Interviewer: Let's set out the two molecules. The target is a thiol peroxidase from bacteria, possibly one domain of it: MTVTFQNNPVSISGSFPKVGDRLPSFTLCGADLNDLSNEDFKGKKIVMSIFPSIDTPVCSKSVKVLQNALMTRNDTVLLCVSADLPFAMSRFCTEHAVANVTNASFFREPAFTERFGVNLNEGALRGLAARAVIVADEFGVITHSELVNEITNEPDYDRILMSL
The binder is an antibody Fv, and its starting heavy-chain and light-chain variable domains are: VH: EVQLQQSGAELVKPGSSVKISCKTSGDSFTDAVINWVKQSHGKSLEWIGNIFPKDDKTRYNQKFKGKATLTVDKSSSTAYIQLNSLTSEDSAVYYCARRADVTKESVTGPIAYWGQGTTLTVSS VL: DIVMTQSPASLSASVGDTVTITCRASEFVSDFLTWYQQKQGGSPQLLVYAASNLGDAVPSRFSGSGSGTQFSLKINRLQPEDFGTYYCQHSLYPPKAFGGGTKLEIK

Backbone model:
Amino acid sequence: MTVTFQNNPVSISGSFPKVGDRLPSFTLCGADLNDLSNEDFKGKKIVMSIFPSIDTPVCSKSVKVLQNALMTRNDTVLLCVSADLPFAMSRFCTEHAVANVTNASFFREPAFTERFGVNLNEGALRGLAARAVIVADEFGVITHSELVNEITNEPDYDRILMSL
Amino acid sequence: EVQLQQSGAELVKPGSSVKISCKTSGDSFTDAVINWVKQSHGKSLEWIGNIFPKDDKTRYNQKFKGKATLTVDKSSSTAYIQLNSLTSEDSAVYYCARRADVTKESVTGPIAYWGQGTTLTVSS
Amino acid sequence: DIVMTQSPASLSASVGDTVTITCRASEFVSDFLTWYQQKQGGSPQLLVYAASNLGDAVPSRFSGSGSGTQFSLKINRLQPEDFGTYYCQHSLYPPKAFGGGTKLEIK
């Protein structure tokens, strides 16, 4: 399976979950360096935004857009997932006045990218995650499943919000 | 080339219902989001709602809940709006429209492809 | 709901003038702001998307600017074919509200 980076093919591995599936189990490193798992969000809708790095321009815009769109929804968590260390993700949020997100890192759980079907398998970006958005309802059932074909493109915010 | 062809003008009595069709062609995407817009006498544009044909999910402007029902027929690539319990305030031009397919710049793009509009007149 | 406040409601200008139409969102919409032109008897047509990108075949005398909550559409060297009604719309989340419109009349 492939996506593109600047229009060049990049191999990805794993099986990307589909609408109707249950959100796969995960263990990620939170901002306080404690583990986060599915149990920490039980009963909440989850907007899981997966990306190569918080330091990319598309990620910067998408985090701000999604935070602002979701800030009045007490039933929904915006979960931002990347290989970045929690320190870098926290610094980004401070510098950009981003307060209503949950940052999560797979830096010590590299199997995450394979389990979620977002593992960039080769080349300069290997080990990073492709760009994706998965929305799960309060029962853990996926209602939006988007693997962004060109990694530098924004996700479909319209479809994300329609799925909530 | 994307084209949206709407059904013709309607003249109807108060209290009745009407169903306006919007047939799409020139399909360059399977994941089109179809929007419906009301243009009232005198200029106002109002977003009614949208529908995603792949899973039939809809979002409505609260003002139009109960008035409008959005559906699709995937086999004919046709979207529909049904308007119920018509009054003179429902007299307007109704547009179907879909987003631009902006595969490399923005996927939350503008409504770029508009139908020709369907004039609905509710005569008392 | 995000409210779009568009001004002025109408505008008279001469061919060759430069005009500016403004649009304000009640809440942050990033750059998800679209301008449409509607000529009498026609459907709205895309003019500017993502606040500042011209639609296909749109003359370079049109330009959009702004981000967040404040947006402008500027028309340089106004031509006879530019008269009509202009609308802004935000596209971030429902309801995807339009501004009230600006009727541009050429004197």
Where do they meet?

Designer: On two target helices and the loops beside them. One helix offers Lys61, Val65, Asn68, Ala69 and Met71. The other region runs from Thr152 to Leu164, with acidic Glu154, Asp156 and Asp158, basic Arg159, and greasy Leu161 and Met162. In the starting pose, heavy-chain Arg99 forms salt bridges with Asp156 and Asp158, heavy-chain Asp55 pairs with Arg159, and light-chain Lys96 pairs with Asp158. Heavy-chain Asn50 sits on Met162, and light-chain Tyr93 on Ala69 and Leu161. Numbering simply counts along each chain. Structures and binding changes alike are computer predictions, and no measurement has confirmed them.

Interviewer: The first round pairs heavy-chain K57Y + light-chain Y93S. What is at stake?

Designer: Lys57, in CDR-H2, only grazes Thr143, Met162 and Ser163. Tyr93, in CDR-L3, covers Ala69 and Leu161. The pair is predicted to bind much more weakly than the starting design, which stays the template. The model finds no reliable placement for this variant, so contacts can't explain the drop or divide the blame.

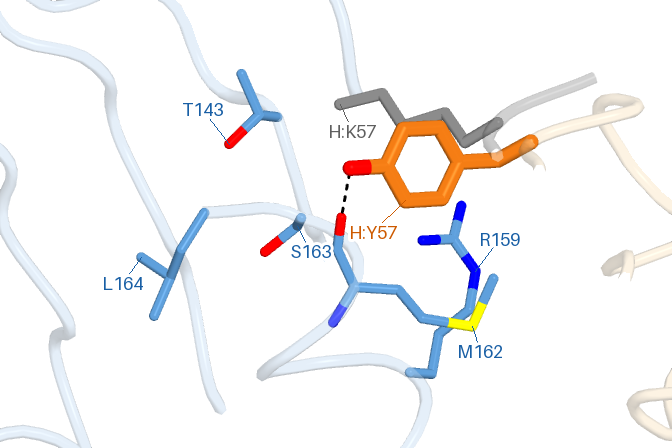
Heavy-chain K57Y, with the old side chain in gray, the new one in orange and target residues including Arg159 and Met162 in blue. Dashes in these pictures mark polar contacts in a single prediction; a bond that most other predictions lack is treated as absent in the text.

Interviewer: Next come three heavy-chain mutations, N50P + V102T + G109M.

Designer: Asn50, in CDR-H2, rests on Met162. Val102 and Gly109, both in CDR-H3, have no steady contact with the target. Together the mutations are predicted to stabilize the complex, and all three enter the template. Pro50 still rests on Met162, while Thr102 and Met109 touch nothing steadily. The binder shifts: light-chain Phe28 gains Met71 and Thr72, but light-chain Asp31 loses its salt bridge with Lys61. The gain may come from the new pose, and no single mutation can claim it.

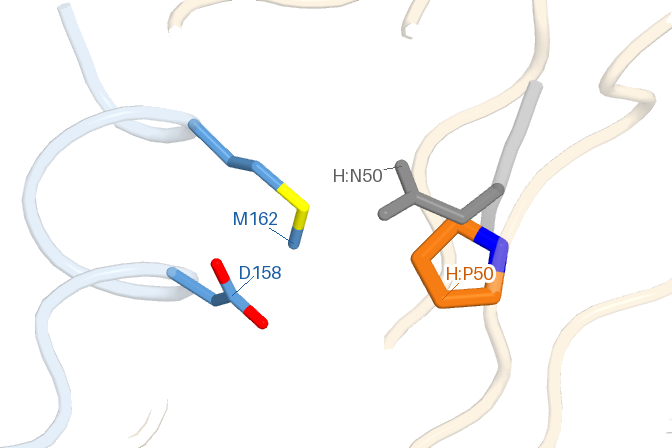
Heavy-chain N50P, with target residues Asp158 and Met162.

Interviewer: Then heavy-chain R99G + light-chain F28I.

Designer: In the template, Arg99 pairs with Asp158, and Phe28, in CDR-L1, lies against Met71 and Thr72. The double mutant is far less likely to bind, by the model, so the template stands. No trustworthy pose emerges. Glycine does remove a positive charge that faced an acidic residue, which may be part of the reason, but the effect of F28I can't be separated.

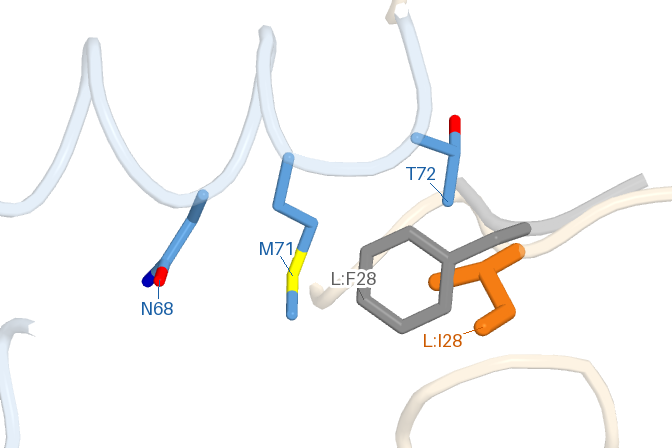
Light-chain F28I laid onto the earlier design's pose, near target residues Asn68, Met71 and Thr72.

Interviewer: Heavy-chain V107I + light-chain L92F + Y93S?

Designer: Val107, in CDR-H3, touches Tyr157. In CDR-L3, Leu92 touches Ala69, while Tyr93 hydrogen-bonds to the backbone of Ala69 and covers Arg73 and Leu161. The trio is computed to be strongly unfavorable, and the template is unchanged. Again the model can't place the variant with confidence, so the cause stays open.

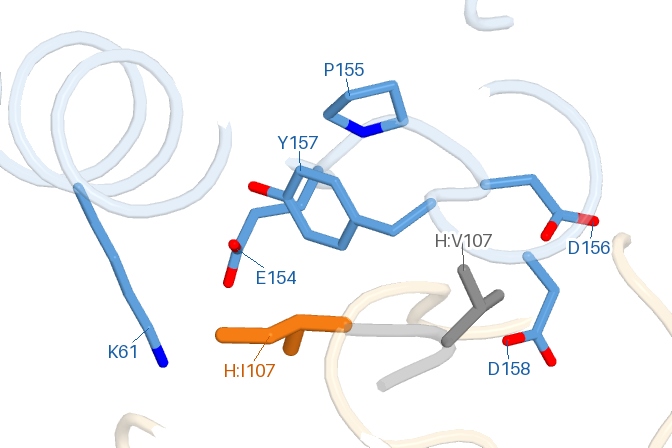
Heavy-chain V107I, with target residues including Glu154, Tyr157 and Asp158.

Interviewer: The next round is heavy-chain R99W + light-chain S30K + S91V.

Designer: Arg99 holds Asp158 by a salt bridge, Ser30 touches Asn68, and Ser91 has no steady contact. This variant is expected to be a much weaker binder, and none of it is kept. There is no dependable pose to read. Tryptophan is large but uncharged, so it can't replace arginine's salt bridge; that is a plausible factor, not a proven one.

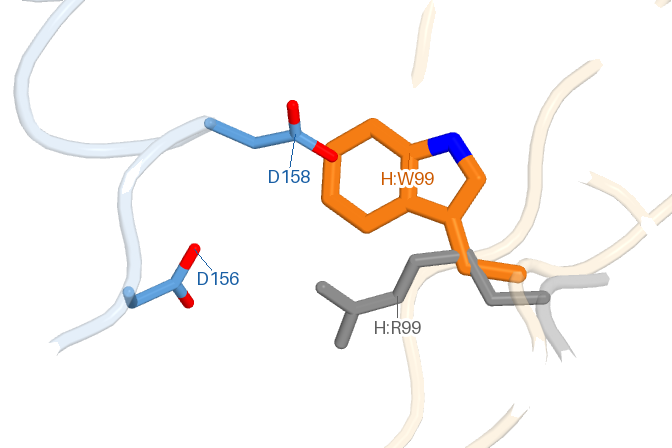
Heavy-chain R99W laid onto the earlier design's pose, with target residues Asp156 and Asp158.

Interviewer: Now heavy-chain V107N + T108W, with light-chain F28G.

Designer: Val107 and Thr108 both lie against Tyr157, and Phe28 covers Met71 and Thr72. The combination is predicted to destabilize the complex badly, so the template holds. Asn107 gains a hydrogen bond to the backbone of Glu154, Trp108 stays on Tyr157, and light-chain Asp31 regains its salt bridge with Lys61. Gly28, though, is left with only a slight touch on Asn68. Losing the aromatic side chain probably hurts, though the whole pose also moves.

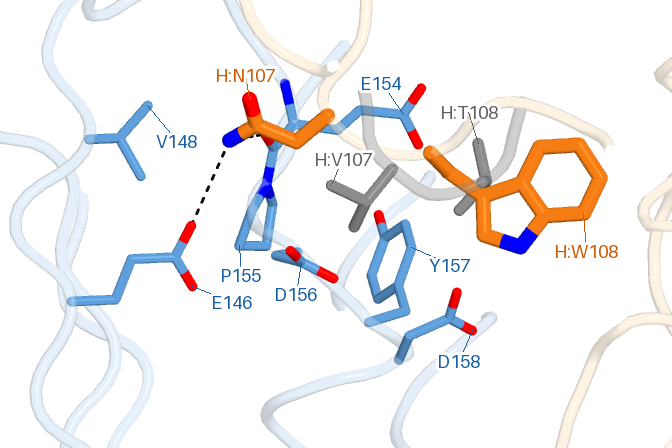
Heavy-chain V107N + T108W, the old binder laid onto the new pose, with target residues including Glu154, Pro155 and Tyr157.

Interviewer: And heavy-chain K57Q + R99H + V107H?

Designer: Lys57 makes only slight contact with Thr143 and Arg159, Arg99 pairs with Asp158, and Val107 touches Tyr157. By the model, this triple mutant is far less likely to bind, and the template stays put. Gln57 does hydrogen-bond to Arg159, and His107 reaches Val65 and Tyr157. His99 has no steady contact, so the lost salt bridge likely outweighs those gains.

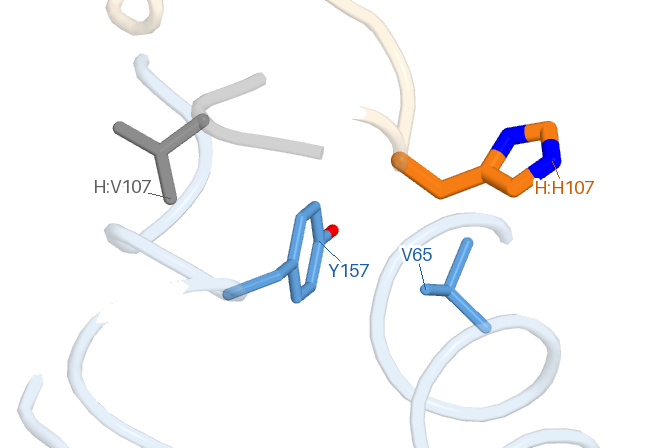
Heavy-chain V107H, the old binder laid onto the new pose, with target residues Val65 and Tyr157.

Interviewer: Heavy-chain K57Y returns, this time with light-chain K96R.

Designer: Lys57 still does little, while Lys96, in CDR-L3, has its salt bridge with Asp158. The pair is predicted to bind more tightly, and both mutations join the template. Tyr57 covers Arg159 and Met162 and hydrogen-bonds to the backbone of Met162. Arg96 keeps the salt bridge and adds contact with Met162. More contact with no loss of charge pairing is a reasonable explanation. K57Y itself was in the failed first round, so its partners and the template seem to matter.

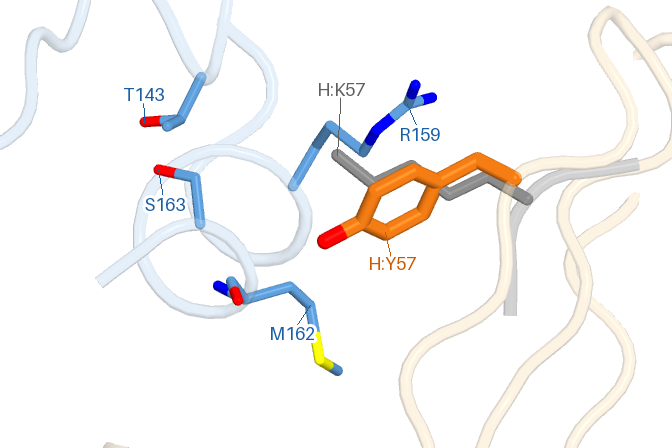
Heavy-chain K57Y in the newer template, with target residues including Arg159 and Met162.

Interviewer: Two more in the heavy chain, R59M + R99Y.

Designer: Arg59, in CDR-H2, touches Met162 and hydrogen-bonds to the backbone of Met162 and Leu164. Arg99 now pairs with both Asp156 and Asp158. The double mutant is expected to be a weaker binder, and the template survives. Met59 keeps Met162 but not the hydrogen bonds, and Tyr99 rests on Asp158 without a salt bridge. The missing positive charge at 99 is the likelier culprit, though the pair doesn't prove it.

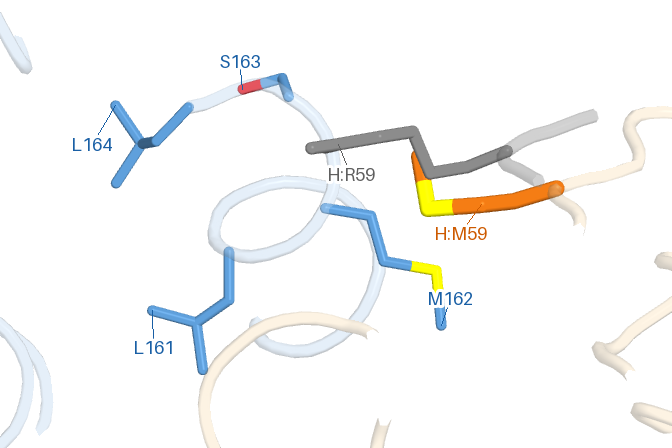
Heavy-chain R59M, with target residues Leu161, Met162, Ser163 and Leu164.

Interviewer: Heavy-chain D55V + T108D?

Designer: Asp55, in CDR-H2, forms a salt bridge with Arg159, and Thr108 touches Tyr157 and Asp158. This one is computed to be highly unfavorable and is dropped. Neither new residue has a steady contact, and the pose shifts. Charge offers a simple reading: valine can't pair with Arg159, and Asp108 adds negative charge near an acidic patch.

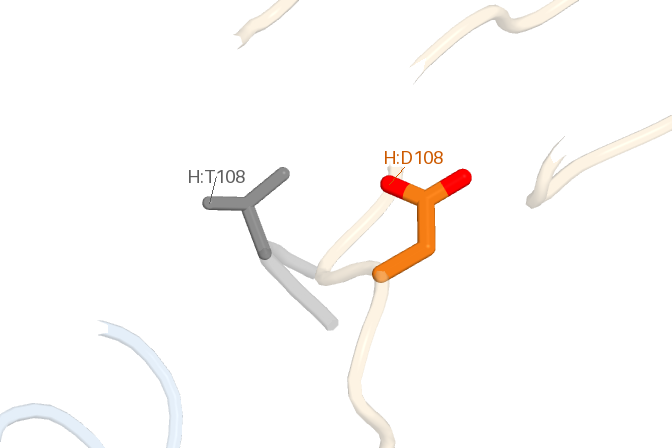
Heavy-chain T108D, the old binder laid onto the new pose, with no target residue close enough to be drawn.

Interviewer: Then a smaller change there, heavy-chain T108S, with light-chain L92P.

Designer: Thr108 has the same two neighbors, and Leu92 touches Ala69. The model predicts weaker binding, a plain loss rather than a collapse, so the template remains. Ser108 loses its steady contact, while Pro92 swaps Ala69 for Leu161. Serine lacks threonine's methyl group, which may explain some of the loss; the share due to L92P is unknown.

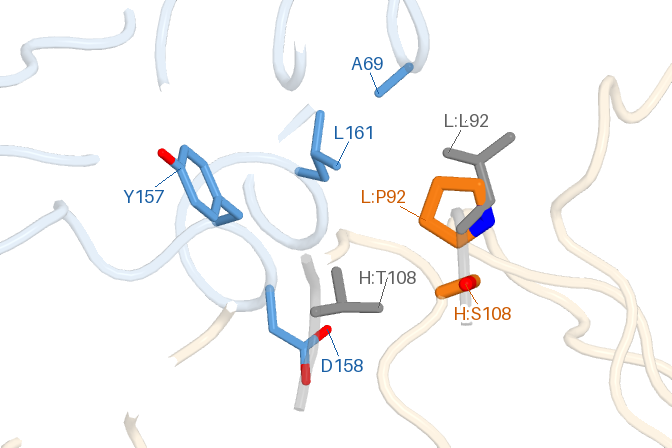
Light-chain L92P and heavy-chain T108S, with target residues Ala69, Tyr157, Asp158 and Leu161.

Interviewer: What about light-chain F28Y + P94Q?

Designer: Phe28 lies on Met71 and Thr72, and Pro94, in CDR-L3, on Met162. The pair is predicted to destabilize the complex, and neither mutation is kept. Tyr28 holds the same two neighbors, but Gln94 hardly meets Met162, and heavy-chain Trp47 and Arg59 lose that methionine too. A polar glutamine probably suits this greasy spot less well than proline, though F28Y isn't cleared.

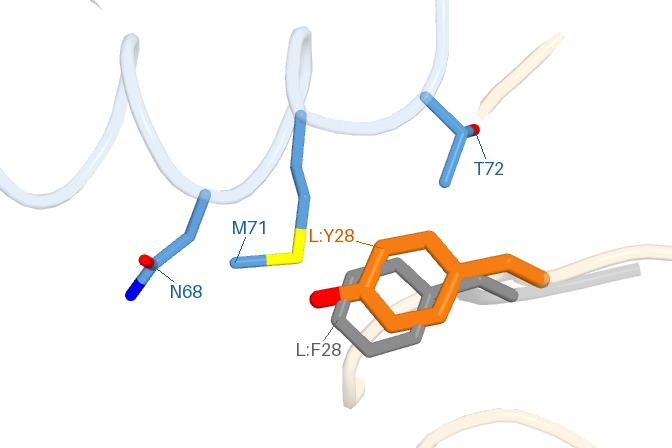
Light-chain F28Y, with target residues Asn68, Met71 and Thr72.

Interviewer: Heavy-chain R59Q + light-chain Y93M comes next.

Designer: Arg59 has its contact and hydrogen bonds around Met162 and Leu164. Tyr93 hydrogen-bonds to the backbone of Ala69 and touches Leu70, Arg73, Leu161 and Leu164. Predicted binding is about the same, so the template isn't replaced. Gln59 nearly loses Met162, while Met93 keeps Arg73, Leu161 and Leu164. In CDR-H3, Thr103 and Lys104 gain hydrogen bonds to Glu154 and Asn153, respectively, which may offset the losses.

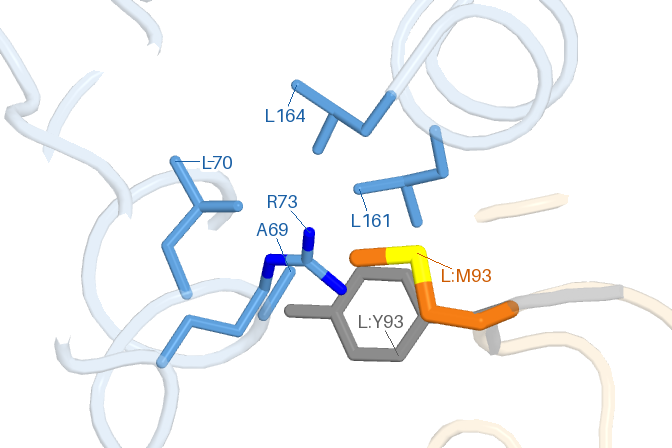
Light-chain Y93M, with target residues including Ala69, Arg73 and Leu161.

Interviewer: Two tyrosines now, heavy-chain F52Y + R59Y.

Designer: Phe52, in CDR-H2, lies on Arg159, and Arg59 is as before. The double mutant is expected to be a stronger binder, and both mutations enter the template. Tyr52 keeps Arg159 and adds contact and a hydrogen bond with Asp156; Tyr59 keeps Met162 but gives up its hydrogen bonds. The Thr103 and Lys104 bonds appear here too, yet they brought no gain last round. Tyrosine's hydroxyl at 52 is therefore a fair, unisolated explanation.

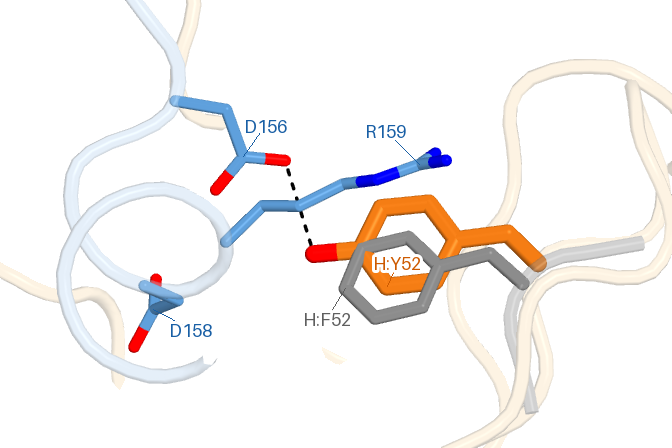
Heavy-chain F52Y, with target residues Asp156, Asp158 and Arg159.

Interviewer: Heavy-chain R99N + light-chain R96H?

Designer: Arg99 pairs with Asp156 and Asp158, and Arg96 with Asp158. Predicted binding falls sharply, and the template is untouched. Asn99 has no steady contact, and His96 only skims Asp158 and Met162. Thr103 and Lys104 also lose their contacts. The likely reason is that the salt bridges to the acidic patch are gone from both chains.

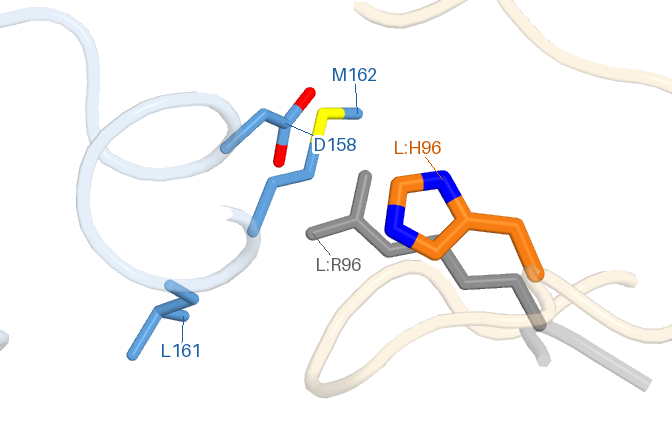
Light-chain R96H, with target residues Asp158, Leu161 and Met162.

Interviewer: Light-chain Y93S is back, with heavy-chain E105P.

Designer: Tyr93 still holds Ala69, Arg73 and Leu161, while Glu105, in CDR-H3, just reaches Glu154 and Tyr157. The model sees practically no change, so the template stays. Pro105 settles on Glu154 and Tyr157, but Ser93 scarcely reaches Arg73, and Lys104 and Ser106 lose hydrogen bonds. Removing a negative charge beside Glu154 may compensate for lost contacts.

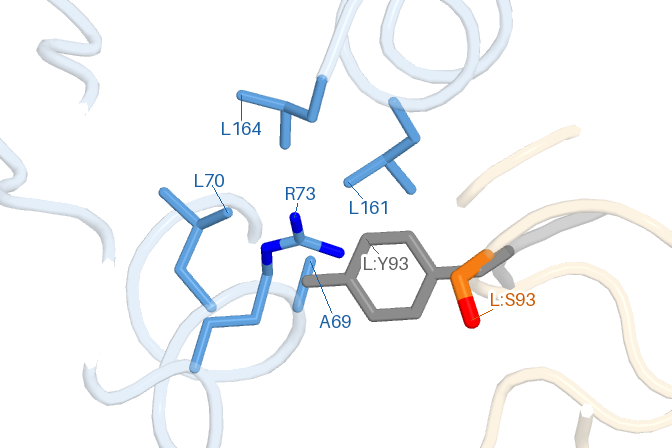
Light-chain Y93S, with target residues including Ala69, Arg73 and Leu161.

Interviewer: And heavy-chain S106K + light-chain R96S?

Designer: Ser106, in CDR-H3, touches Lys61 and hydrogen-bonds to Glu154; Arg96 has its salt bridge with Asp158. The pair is computed to be very unfavorable, and the template stands. Lys106 barely meets Glu154, Ser96 has no steady contact, and the Thr103 and Lys104 contacts vanish. Losing Arg96's charge is a likely cause, and a lysine placed near Lys61 may add repulsion.

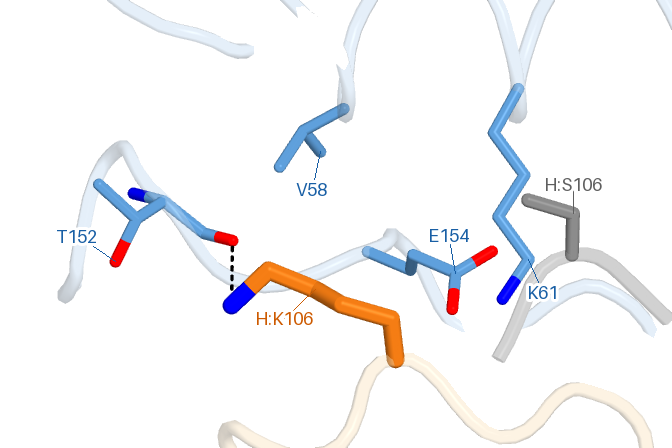
Heavy-chain S106K, the old binder laid onto the new pose, with target residues including Lys61 and Glu154.

Interviewer: Which design is the overall best, then?

Designer: The template from the F52Y + R59Y round. It carries heavy-chain N50P, F52Y, K57Y, R59Y, V102T and G109M, plus light-chain K96R, and is predicted to bind far more tightly than the starting design. Its sequences are: VH: EVQLQQSGAELVKPGSSVKISCKTSGDSFTDAVINWVKQSHGKSLEWIGPIYPKDDYTYYNQKFKGKATLTVDKSSSTAYIQLNSLTSEDSAVYYCARRADTTKESVTMPIAYWGQGTTLTVSS VL: DIVMTQSPASLSASVGDTVTITCRASEFVSDFLTWYQQKQGGSPQLLVYAASNLGDAVPSRFSGSGSGTQFSLKINRLQPEDFGTYYCQHSLYPPRAFGGGTKLEIK

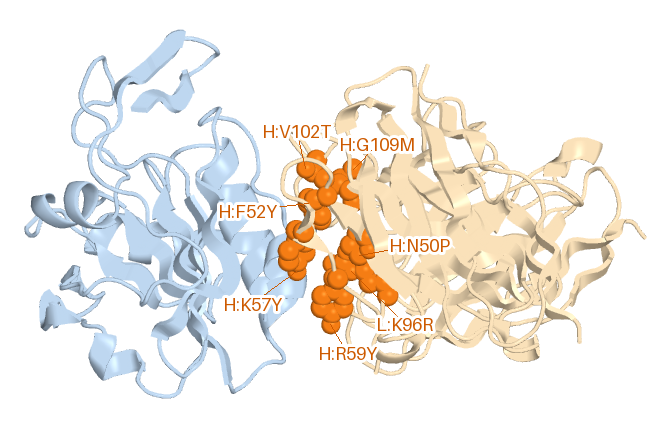
The whole final complex, target pale blue and binder pale orange, with the side chains that differ from the start as orange spheres.

Interviewer: What does this target want from a binder?

Designer: Above all, the predictions favor positive charge against Asp156 and Asp158. Heavy-chain Arg99 was replaced by five different residues, and every variant scored worse, although each carried other mutations. At light-chain 96, arginine appears in a winning pair, while histidine and serine appear in large losses. Heavy-chain Asp55 should stay acidic to face Arg159, though only one variant tests it.

Around Met162 and Arg159, the predictions favor tyrosine at heavy-chain 52, 57 and 59 and proline at 50, always as part of combinations. Position 59 looks flexible, since glutamine there came with no net change. Light-chain Pro94 also suits Met162 better than glutamine seems to.

Keep phenylalanine at light-chain 28, against Met71 and Thr72; isoleucine, glycine and tyrosine all came in losing combinations. Keep the compact threonine at heavy-chain 108, where tryptophan, aspartate and serine did too. The same caution covers heavy-chain Val107 and light-chain Leu92. Light-chain Tyr93 is less clear: serine there joined two large losses but also one neutral round, and methionine was neutral. What to avoid is losing charge opposite the acidic patch, or adding negative charge beside it.